Researcher: The target is the clostridial beta-barrel protein YwiB: MGKKAIINVKSSISGDEEDLIEVVTPGKFYKTEEGFKVEYDETKISGMEDTHTIMIIREKSFDLIRIGSTETTMEFKKNHESISLYKTPYGVMEICINTKKLEINMTDDGGTISTFYNLHIEGQQPLKTKLIVDIKAD

The starting binder is this nanobody: QVQLVESGGGLVQAGGSLRLSCAASGSVRSIVEMGWYRQAPGKQRDFLAVILVNGITNYADSVKGRFTISRDNAKNTAYLQMNSLKVEDTAVYYCAAKTILRSSVEYWGQGTQVTVSS

Predicted structure:
């Protein structure tokens, strides 16, 4: 069983303006053989679909996985390009993650993940993006 | 964050047409879908139409052939063209958007009233 945790996820797009999207949510924090795992439910609007988020955290890589009505896997590893599908009830889009910087500082009580990456969503121009995850476990 | 503002609602006779607009501002480059919903008094909010950023569209069966969703990428605006309107289409119409960047946070507009009279 995992520890209770508070997960703070901040994301922004560089090169436009400082548009910060921040989500603070309760979740669970686990030790694993290769690092850590975090999971939480996404905030939903009444009558909308459920999505569960899983973060797999290793020494030098980080996966963000969404399961439910929105399904995708975002793989982050410095100097690595990953391509995945963003699946919705209405259709599927290709996304590409090109990780430029990745810092992972974790302990048994939580920690931080910080990454700068280029995000390419099918049908959109590439975006320079920053993601910061703060985890505080009990 | 994303802000959504609907416009174009009003009073129309049955058989008529209206075009709704939903202008998005803020973190608009992260939007992966925009959609339209409606809520009549005493009823649950119903899905009508959605458009994905790559152009894929989807419609509720109740409005197929009468309603058309479209998007102006340059203006970050979604439109709902509503034709052959019926009294049963009377409702508050809401725009919604989803982003890709983090916890699938959905955003909603304040709504615009559409009233169809016989």
């Amino acid at each position: 069983m995992g520890k209770k945790a508070i997960i703070n996820v901040k994301s922004s797009i560089s090169g436009d303006e400082e548009d910060l999207i921040e989500v603070v949510t309760p979740g669970k924090f686990y030790k694993t053989e290769e690092g850590f795992k975090v999971e939480y439910d996404e905030t939903k609007i009444s009558g909308m679909e459920d999505t569960h988020t899983i973060m797999i955290i290793r020494e030098k890589s980080f996966d963000l996985i969404r399961i439910g009505s929105t399904e995708t896997t975002m793989e982050f590893k410095k100097n690595h390009e990953s391509i995945s599908l963003y699946k919705t009830p209405y259709g599927v889009m290709e996304i590409c993650i090109n990780t430029k910087k990745l810092e992972i500082n974790m302990t048994d009580d939580g920690g931080t993940i910080s990454t700068f990456y280029n995000l390419h969503i099918e049908g959109q121009q590439p975006l320079k993006t920053k993601l910061i995850v703060d985890i505080k476990a009990d | 964050q994303v802000q959504l503002v609907e416009s174009g609602g009003g009073l129309v006779q049955a058989g008529g047409s209206l075009r709704l607009s939903c202008a998005a501002s803020g973190s608009v480059r992260s939007i992966v879908e925009m959609g339209w919903y409606r809520q009549a008094p005493g009823k649950q909010r119903d899905f009508l139409a959605v458009i994905l950023v790559n152009g894929i569209t989807n419609y509720a069966d109740s409005v197929k052939g009468r309603f058309t969703i479209s998007r102006d990428n340059a203006k970050n605006t979604a439109y709902l063209q509503m034709n052959s309107l019926k009294v049963e289409d009377t409702a508050v119409y809401y725009c919604a958007a989803k982003t890709i960047l983090r916890s699938s946070v959905e955003y909603w507009g304040q709504g615009t009233q559409v009233t169809v009279s016989s």

Where do they meet?

Modeller: Along several target strands and nearby loops. With each chain numbered sequentially, not by an antibody scheme, binder V32 and I100 sit against target Y86 and I121. Binder F47, V50 and N58 gather around target Y90, while binder L52 rests on target G91 and M93. All structures and binding effects here are computed estimates, untested by experiment. Each variant is compared with its parent, the best design so far.

Researcher: Would you expect L52V to loosen the nanobody's hold?

Modeller: Yes, the predicted hold loosens. The shorter CDR2 side chain leaves target G91 and M93 for Y90, and the binder shifts. Leucine's extra reach probably helps seat this loop.

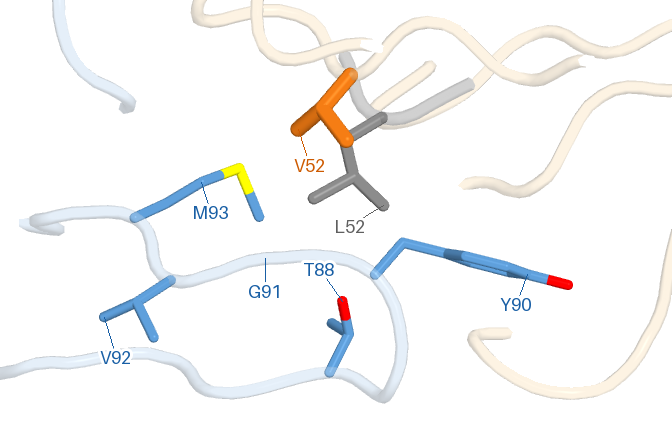
L52V is shown with the old side chain gray, the new one orange, and target residues including Y90, G91 and M93 blue. Here and below, any dashes link polar atoms that lie close in one sampled model; a bond that most other predictions lack is treated as absent in the text.

Researcher: Will the target be bound less tightly after R29K?

Modeller: No, about equally tightly in the model. Lysine lies against target L127 as arginine does, so either long side chain seems adequate at this CDR1 position. The parent stays.

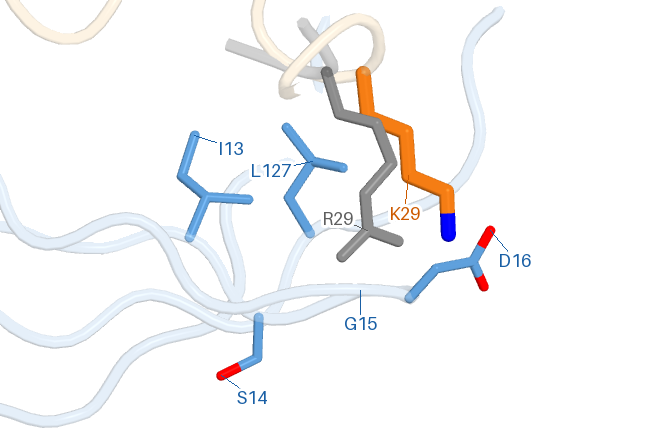
R29K is shown near target I13, D16 and L127.

Researcher: Is S27T beneficial, detrimental or neutral?

Modeller: Neutral, by prediction. Threonine keeps this CDR1 residue's contact with target D19 and also reaches I13, but the added packing brings no clear benefit and is not kept.

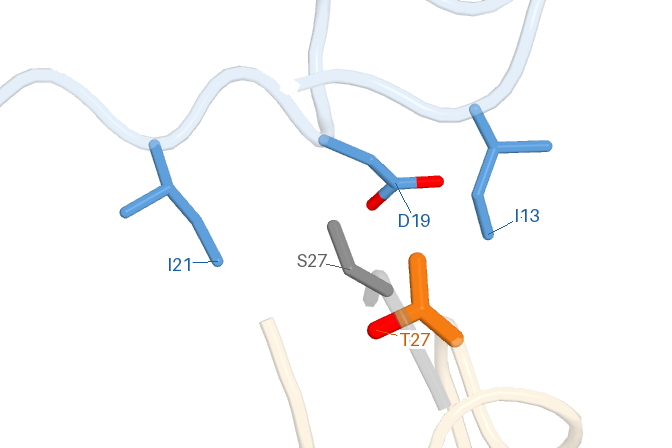
S27T is shown beside target I13, D19 and I21.

Researcher: Does S30R/L52E loosen the hold?

Modeller: Yes, it is predicted to. In CDR1, arginine retains serine's contact with target I13 and adds hydrogen bonds to S11 and a salt bridge to D19. Binder E52 trades packing against target G91 and M93 for a hydrogen bond to T88. Placing a charge in a hydrophobic spot may outweigh those gains, though neither substitution is tested alone.

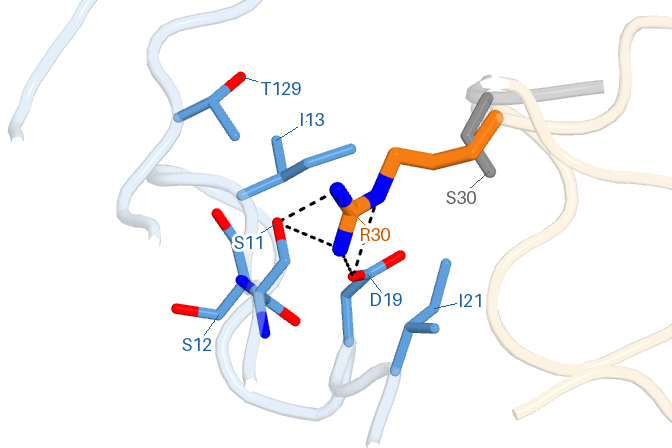
S30R is shown with target S11, I13, D19 and I21.

Researcher: Is binding less tight with V50D/S103I?

Modeller: Yes, modelled binding is weaker. CDR2 position 50 still meets target Y90, but binder N54 loses its hydrogen bond to the target V92 backbone. In CDR3, isoleucine contacts target R66 and M74, whereas serine only grazes the surface. Burying aspartate against an aromatic ring could be costly, but the two effects cannot be separated.

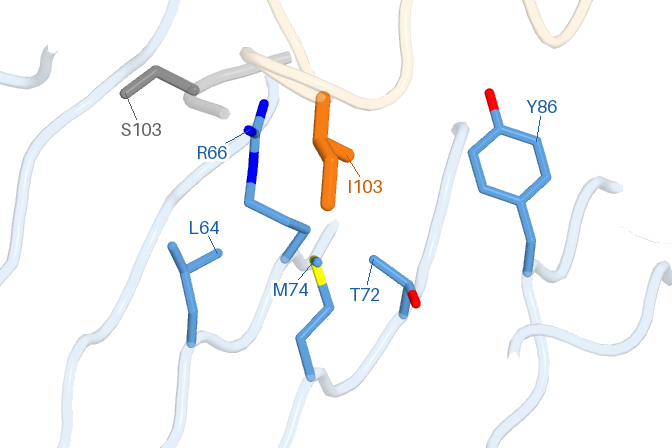
S103I is shown near target R66 and M74, with the old binder laid onto the new pose.

Researcher: Which label fits L52R?

Modeller: Strongly detrimental, in the prediction. Leucine's fit against target G91 and M93 gives way to a complex with no reliable arrangement, so there are no new contacts to interpret. A long, charged side chain presumably suits this nonpolar patch poorly.

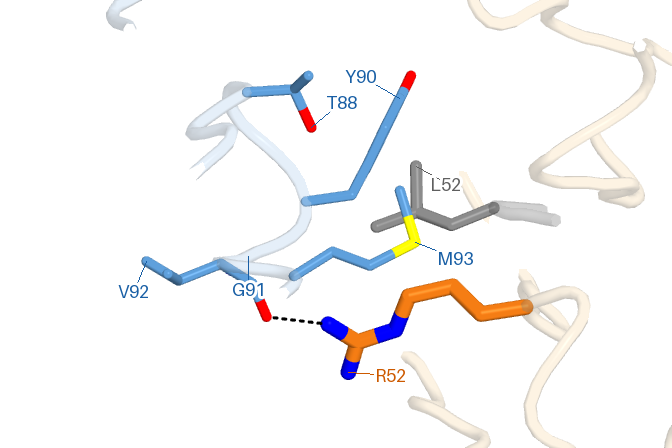
L52R is shown with target Y90, G91 and M93.

Researcher: Would you expect I100F/S103P to weaken the grip?

Modeller: No, the predicted grip is far tighter, and this becomes the parent. In CDR3, phenylalanine keeps isoleucine's contacts with target Y86, L119 and I121 and adds M74. Proline replaces a scarcely engaged serine and settles against target M48 and T70. The binder shifts, and its N58 gains a hydrogen bond to the target Y90 backbone. Proline may restrain the loop in a useful shape, but this pair alone cannot assign the credit.

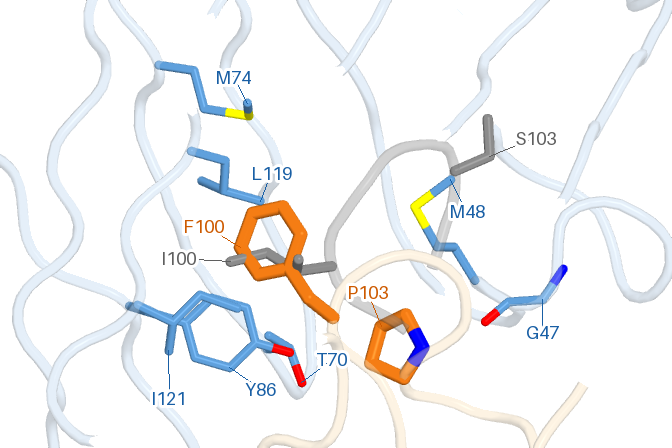
I100F/S103P is shown among target M48, T70, M74, Y86, L119 and I121.

Researcher: Will S104N leave the target less tightly bound?

Modeller: No, computed binding is about equal, so serine stays. Both CDR3 residues touch target M48 and pair backbone to backbone with G47. Asparagine drops serine's side-chain hydrogen bonds to target G47 and M48, keeps that to E49 and reaches S69, apparently an even exchange.

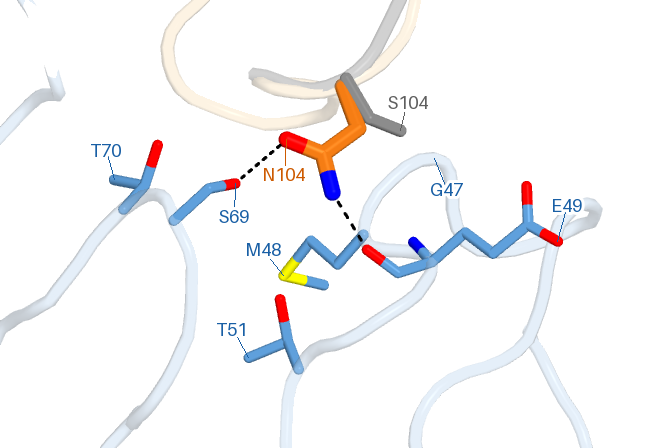
S104N is shown beside target G47, M48, E49 and S69.

Researcher: How would you classify V50G/S104T?

Modeller: As detrimental to predicted binding. Threonine preserves serine's hydrogen bonds to the target's G47 to E49 loop, while glycine loses valine's contact with target Y90. That missing hydrophobic support is the likelier cause, although it is not isolated.

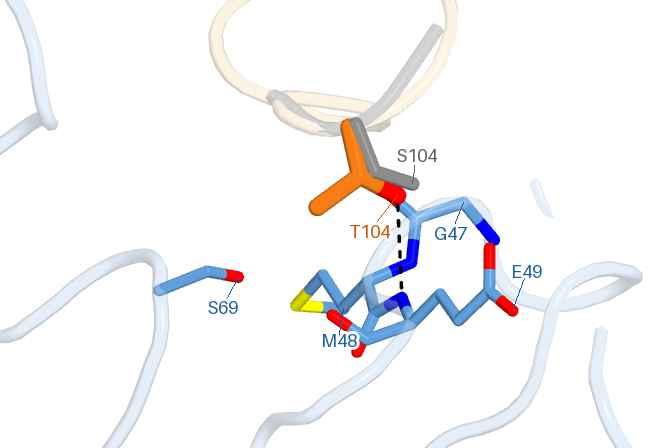
S104T is shown beside target G47, M48 and E49.

Researcher: Would F100I loosen the hold?

Modeller: No, the modelled hold tightens, making this the parent. Isoleucine gives up target M74, keeps Y86, L119 and I121, and forms a backbone hydrogen bond to Y86. It may fit this hydrophobic patch more comfortably than the bulky ring. Only S103P now differs from the start, so the earlier gain traces to proline.

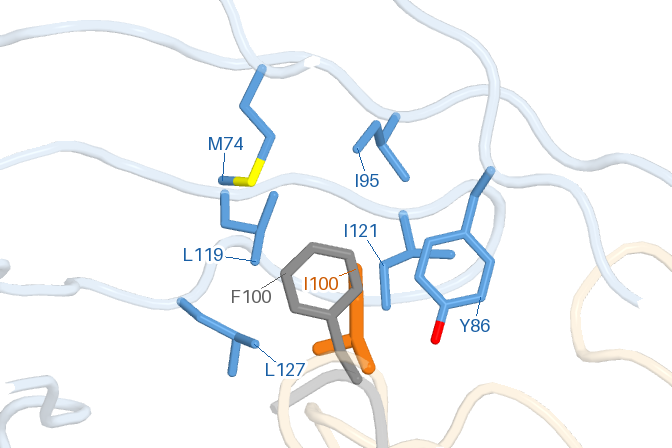
F100I is shown among target M74, Y86, L119 and I121.

Researcher: Is the target held less tightly after N58S/I100F?

Modeller: Yes, far less tightly, by prediction. In CDR2, serine still touches target Y90 but lacks asparagine's hydrogen bond to its backbone. Phenylalanine adds target M74 and I95, yet the binder moves and its P103 leaves target M48. Phenylalanine alone is already unfavorable here, and the shorter residue at 58 may deepen the loss.

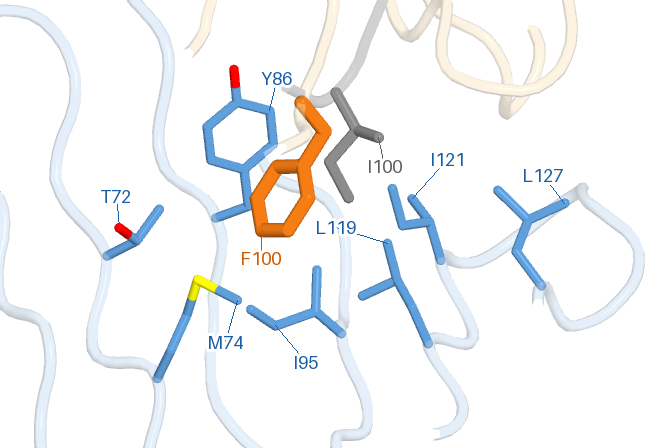
I100F is shown among target M74, Y86, I95, L119 and I121.

Researcher: Choose a label for V28K/I100P.

Modeller: Strongly detrimental in the model. CDR1 position 28 is peripheral with either residue. Proline at 100 loses target Y86 and I121 and only brushes L119, and the binder repositions. Lost hydrophobic packing and a constrained backbone at 100 are plausible causes, though lysine may contribute.

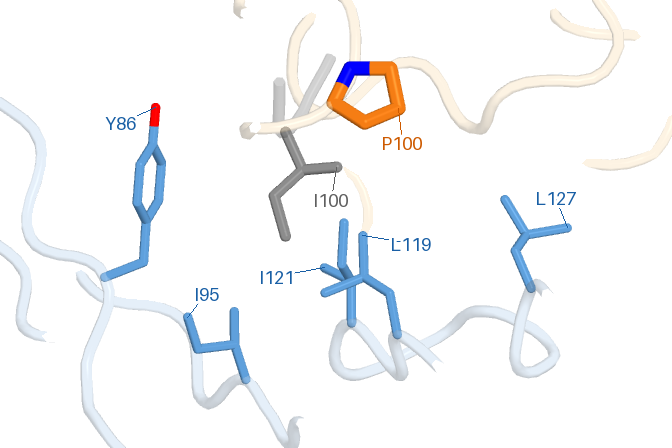
I100P is shown with target Y86, L119 and I121.

Researcher: Do you expect R29T/I31V to loosen the grip?

Modeller: No, the expected grip is about the same, and the parent stays. Threonine largely gives up arginine's packing against target Q125 and L127. Binder position 31, previously marginal, gains a backbone hydrogen bond to target Q124. These CDR1 contacts may offset each other or simply matter little.

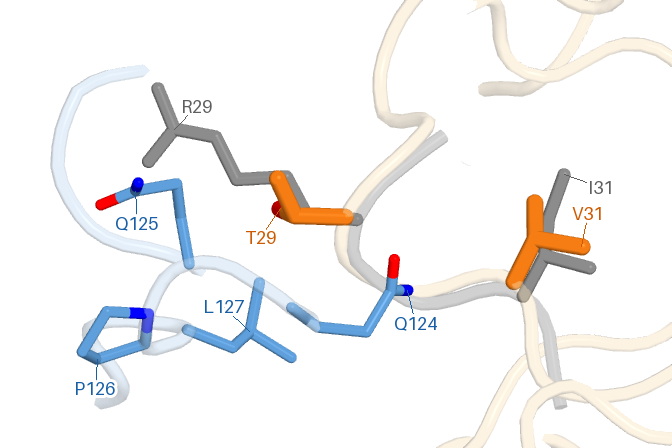
R29T/I31V is shown near target Q124, Q125 and L127.

Researcher: Will binding be weaker with R29N/R102K?

Modeller: No, predicted binding is comparable, and neither is kept. Asparagine retains target Q125 and L127, and the CDR3 lysine retains target I21 and G47. Binder I100 loses its backbone hydrogen bond to target Y86, suggesting that bond is dispensable.

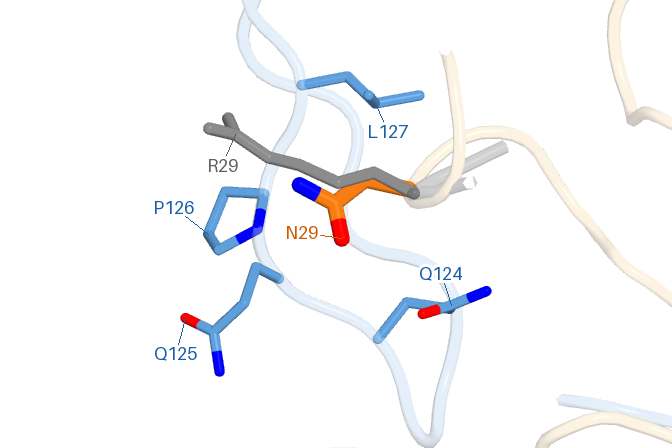
R29N is shown near target Q125, P126 and L127.

Researcher: Is T99Y helpful, harmful or neutral?

Modeller: Neutral, as computed, so threonine remains. Either residue at this CDR3 position only skims target Y86. Some contacts rearrange elsewhere, but the larger ring finds no substantial packing of its own.

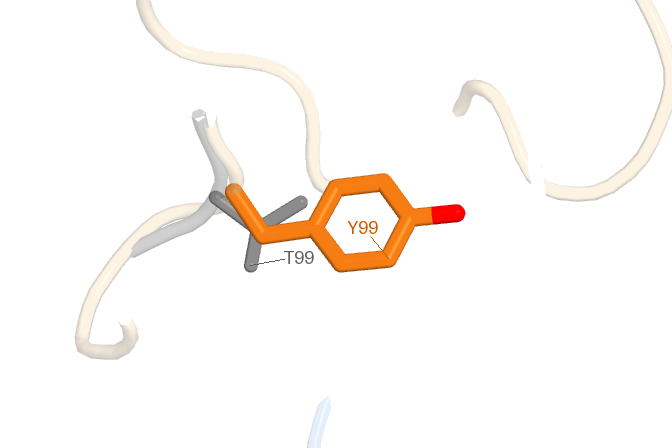
T99Y is shown with no target residue close enough to draw.

Researcher: Would P103I loosen the hold?

Modeller: Yes, the predicted hold loosens greatly. The binder shifts, and position 103 leaves target M48 and T70 for a surface including V9, S11, I21 and V23. Binder V32 also loses target Y86. Since isoleucine is hydrophobic too, proline's advantage probably lies in how its ring shapes CDR3.

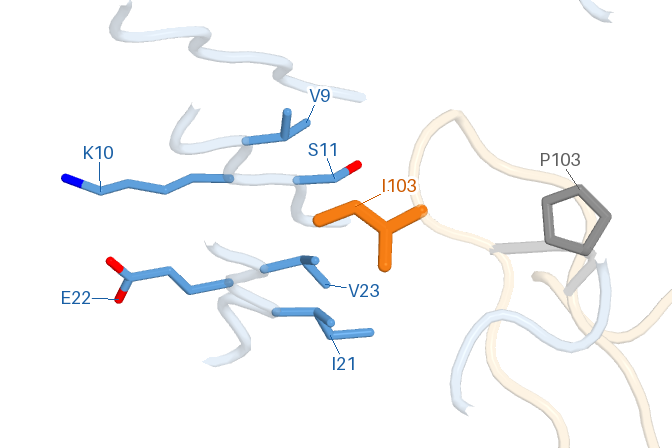
P103I is shown near target V9, S11, I21 and V23, with the old binder laid onto the new pose.

Researcher: Will the target be bound less tightly after I100R/L101D?

Modeller: Yes, far less tightly in the prediction, with no dependable placement of the binder. In the parent, these CDR3 residues together cover target I13, Y86, L119 and I121. Charged groups would probably pay heavily to shed water against that surface, though their separate effects are unknown.

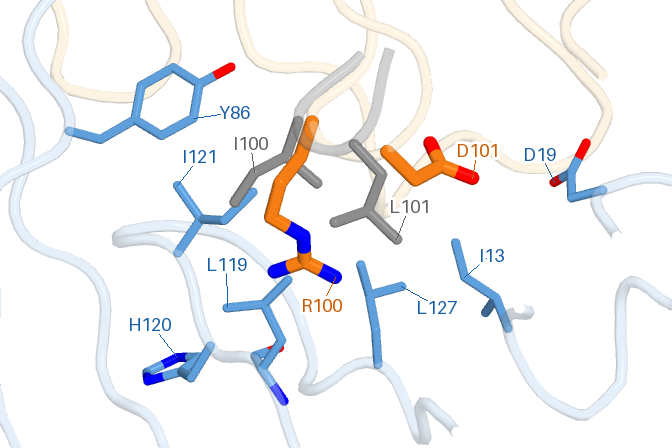
I100R/L101D is shown near target I13, Y86, L119 and I121, with the variant laid onto the parent's pose.

Researcher: What label would you give L52A?

Modeller: Strongly detrimental to modelled binding. Leucine spans target Y90, G91 and M93, whereas alanine hardly reaches M93. Binder N54 and N58 also lose their hydrogen bonds to the target backbone, so leucine's bulk seems to support the surrounding CDR2 contacts.

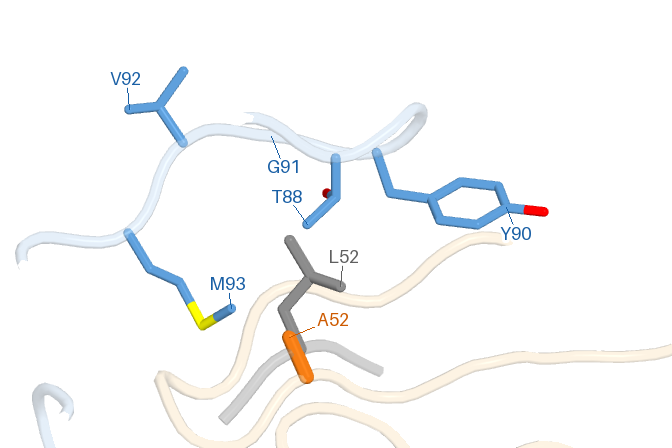
L52A is shown with target Y90, G91, V92 and M93.

Researcher: Which design comes out best?

Modeller: The starting nanobody with S103P alone, predicted to bind far better than the original: QVQLVESGGGLVQAGGSLRLSCAASGSVRSIVEMGWYRQAPGKQRDFLAVILVNGITNYADSVKGRFTISRDNAKNTAYLQMNSLKVEDTAVYYCAAKTILRPSVEYWGQGTQVTVSS

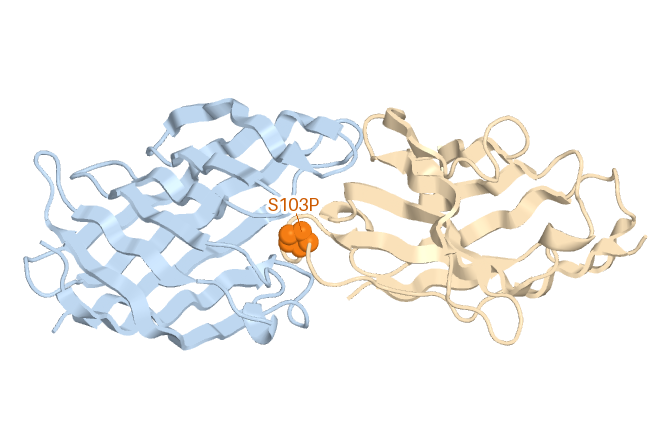
The whole final complex is shown with the target pale blue, the binder pale orange and the S103P side chain as orange spheres.

Researcher: What does this target want from a binder?

Modeller: The predictions favor well-fitted hydrophobic side chains, bordered by hydrogen bonds to the target backbone. In CDR3, that means proline at 103 against target M48 and T70, and isoleucine at 100 against target Y86, L119 and I121. Alongside them, binder L101 covers target I13, and binder S104 bonds to the target's G47 to E49 loop.

In CDR2, they favor leucine at 52 over every smaller or charged replacement tried. Binder V50 and N58 also look worth keeping around target Y90, though that evidence comes from paired substitutions. Binder positions 27, 29, 31, 99, 102 and 104 each tolerate some change without predicted gain.

The models argue against putting charges on the hydrophobic patches, shrinking binder L52, replacing P103, or using phenylalanine or, probably, proline at 100. Extra contacts alone are a poor guide to predicted affinity here, where side-chain fit and loop shape appear to matter more.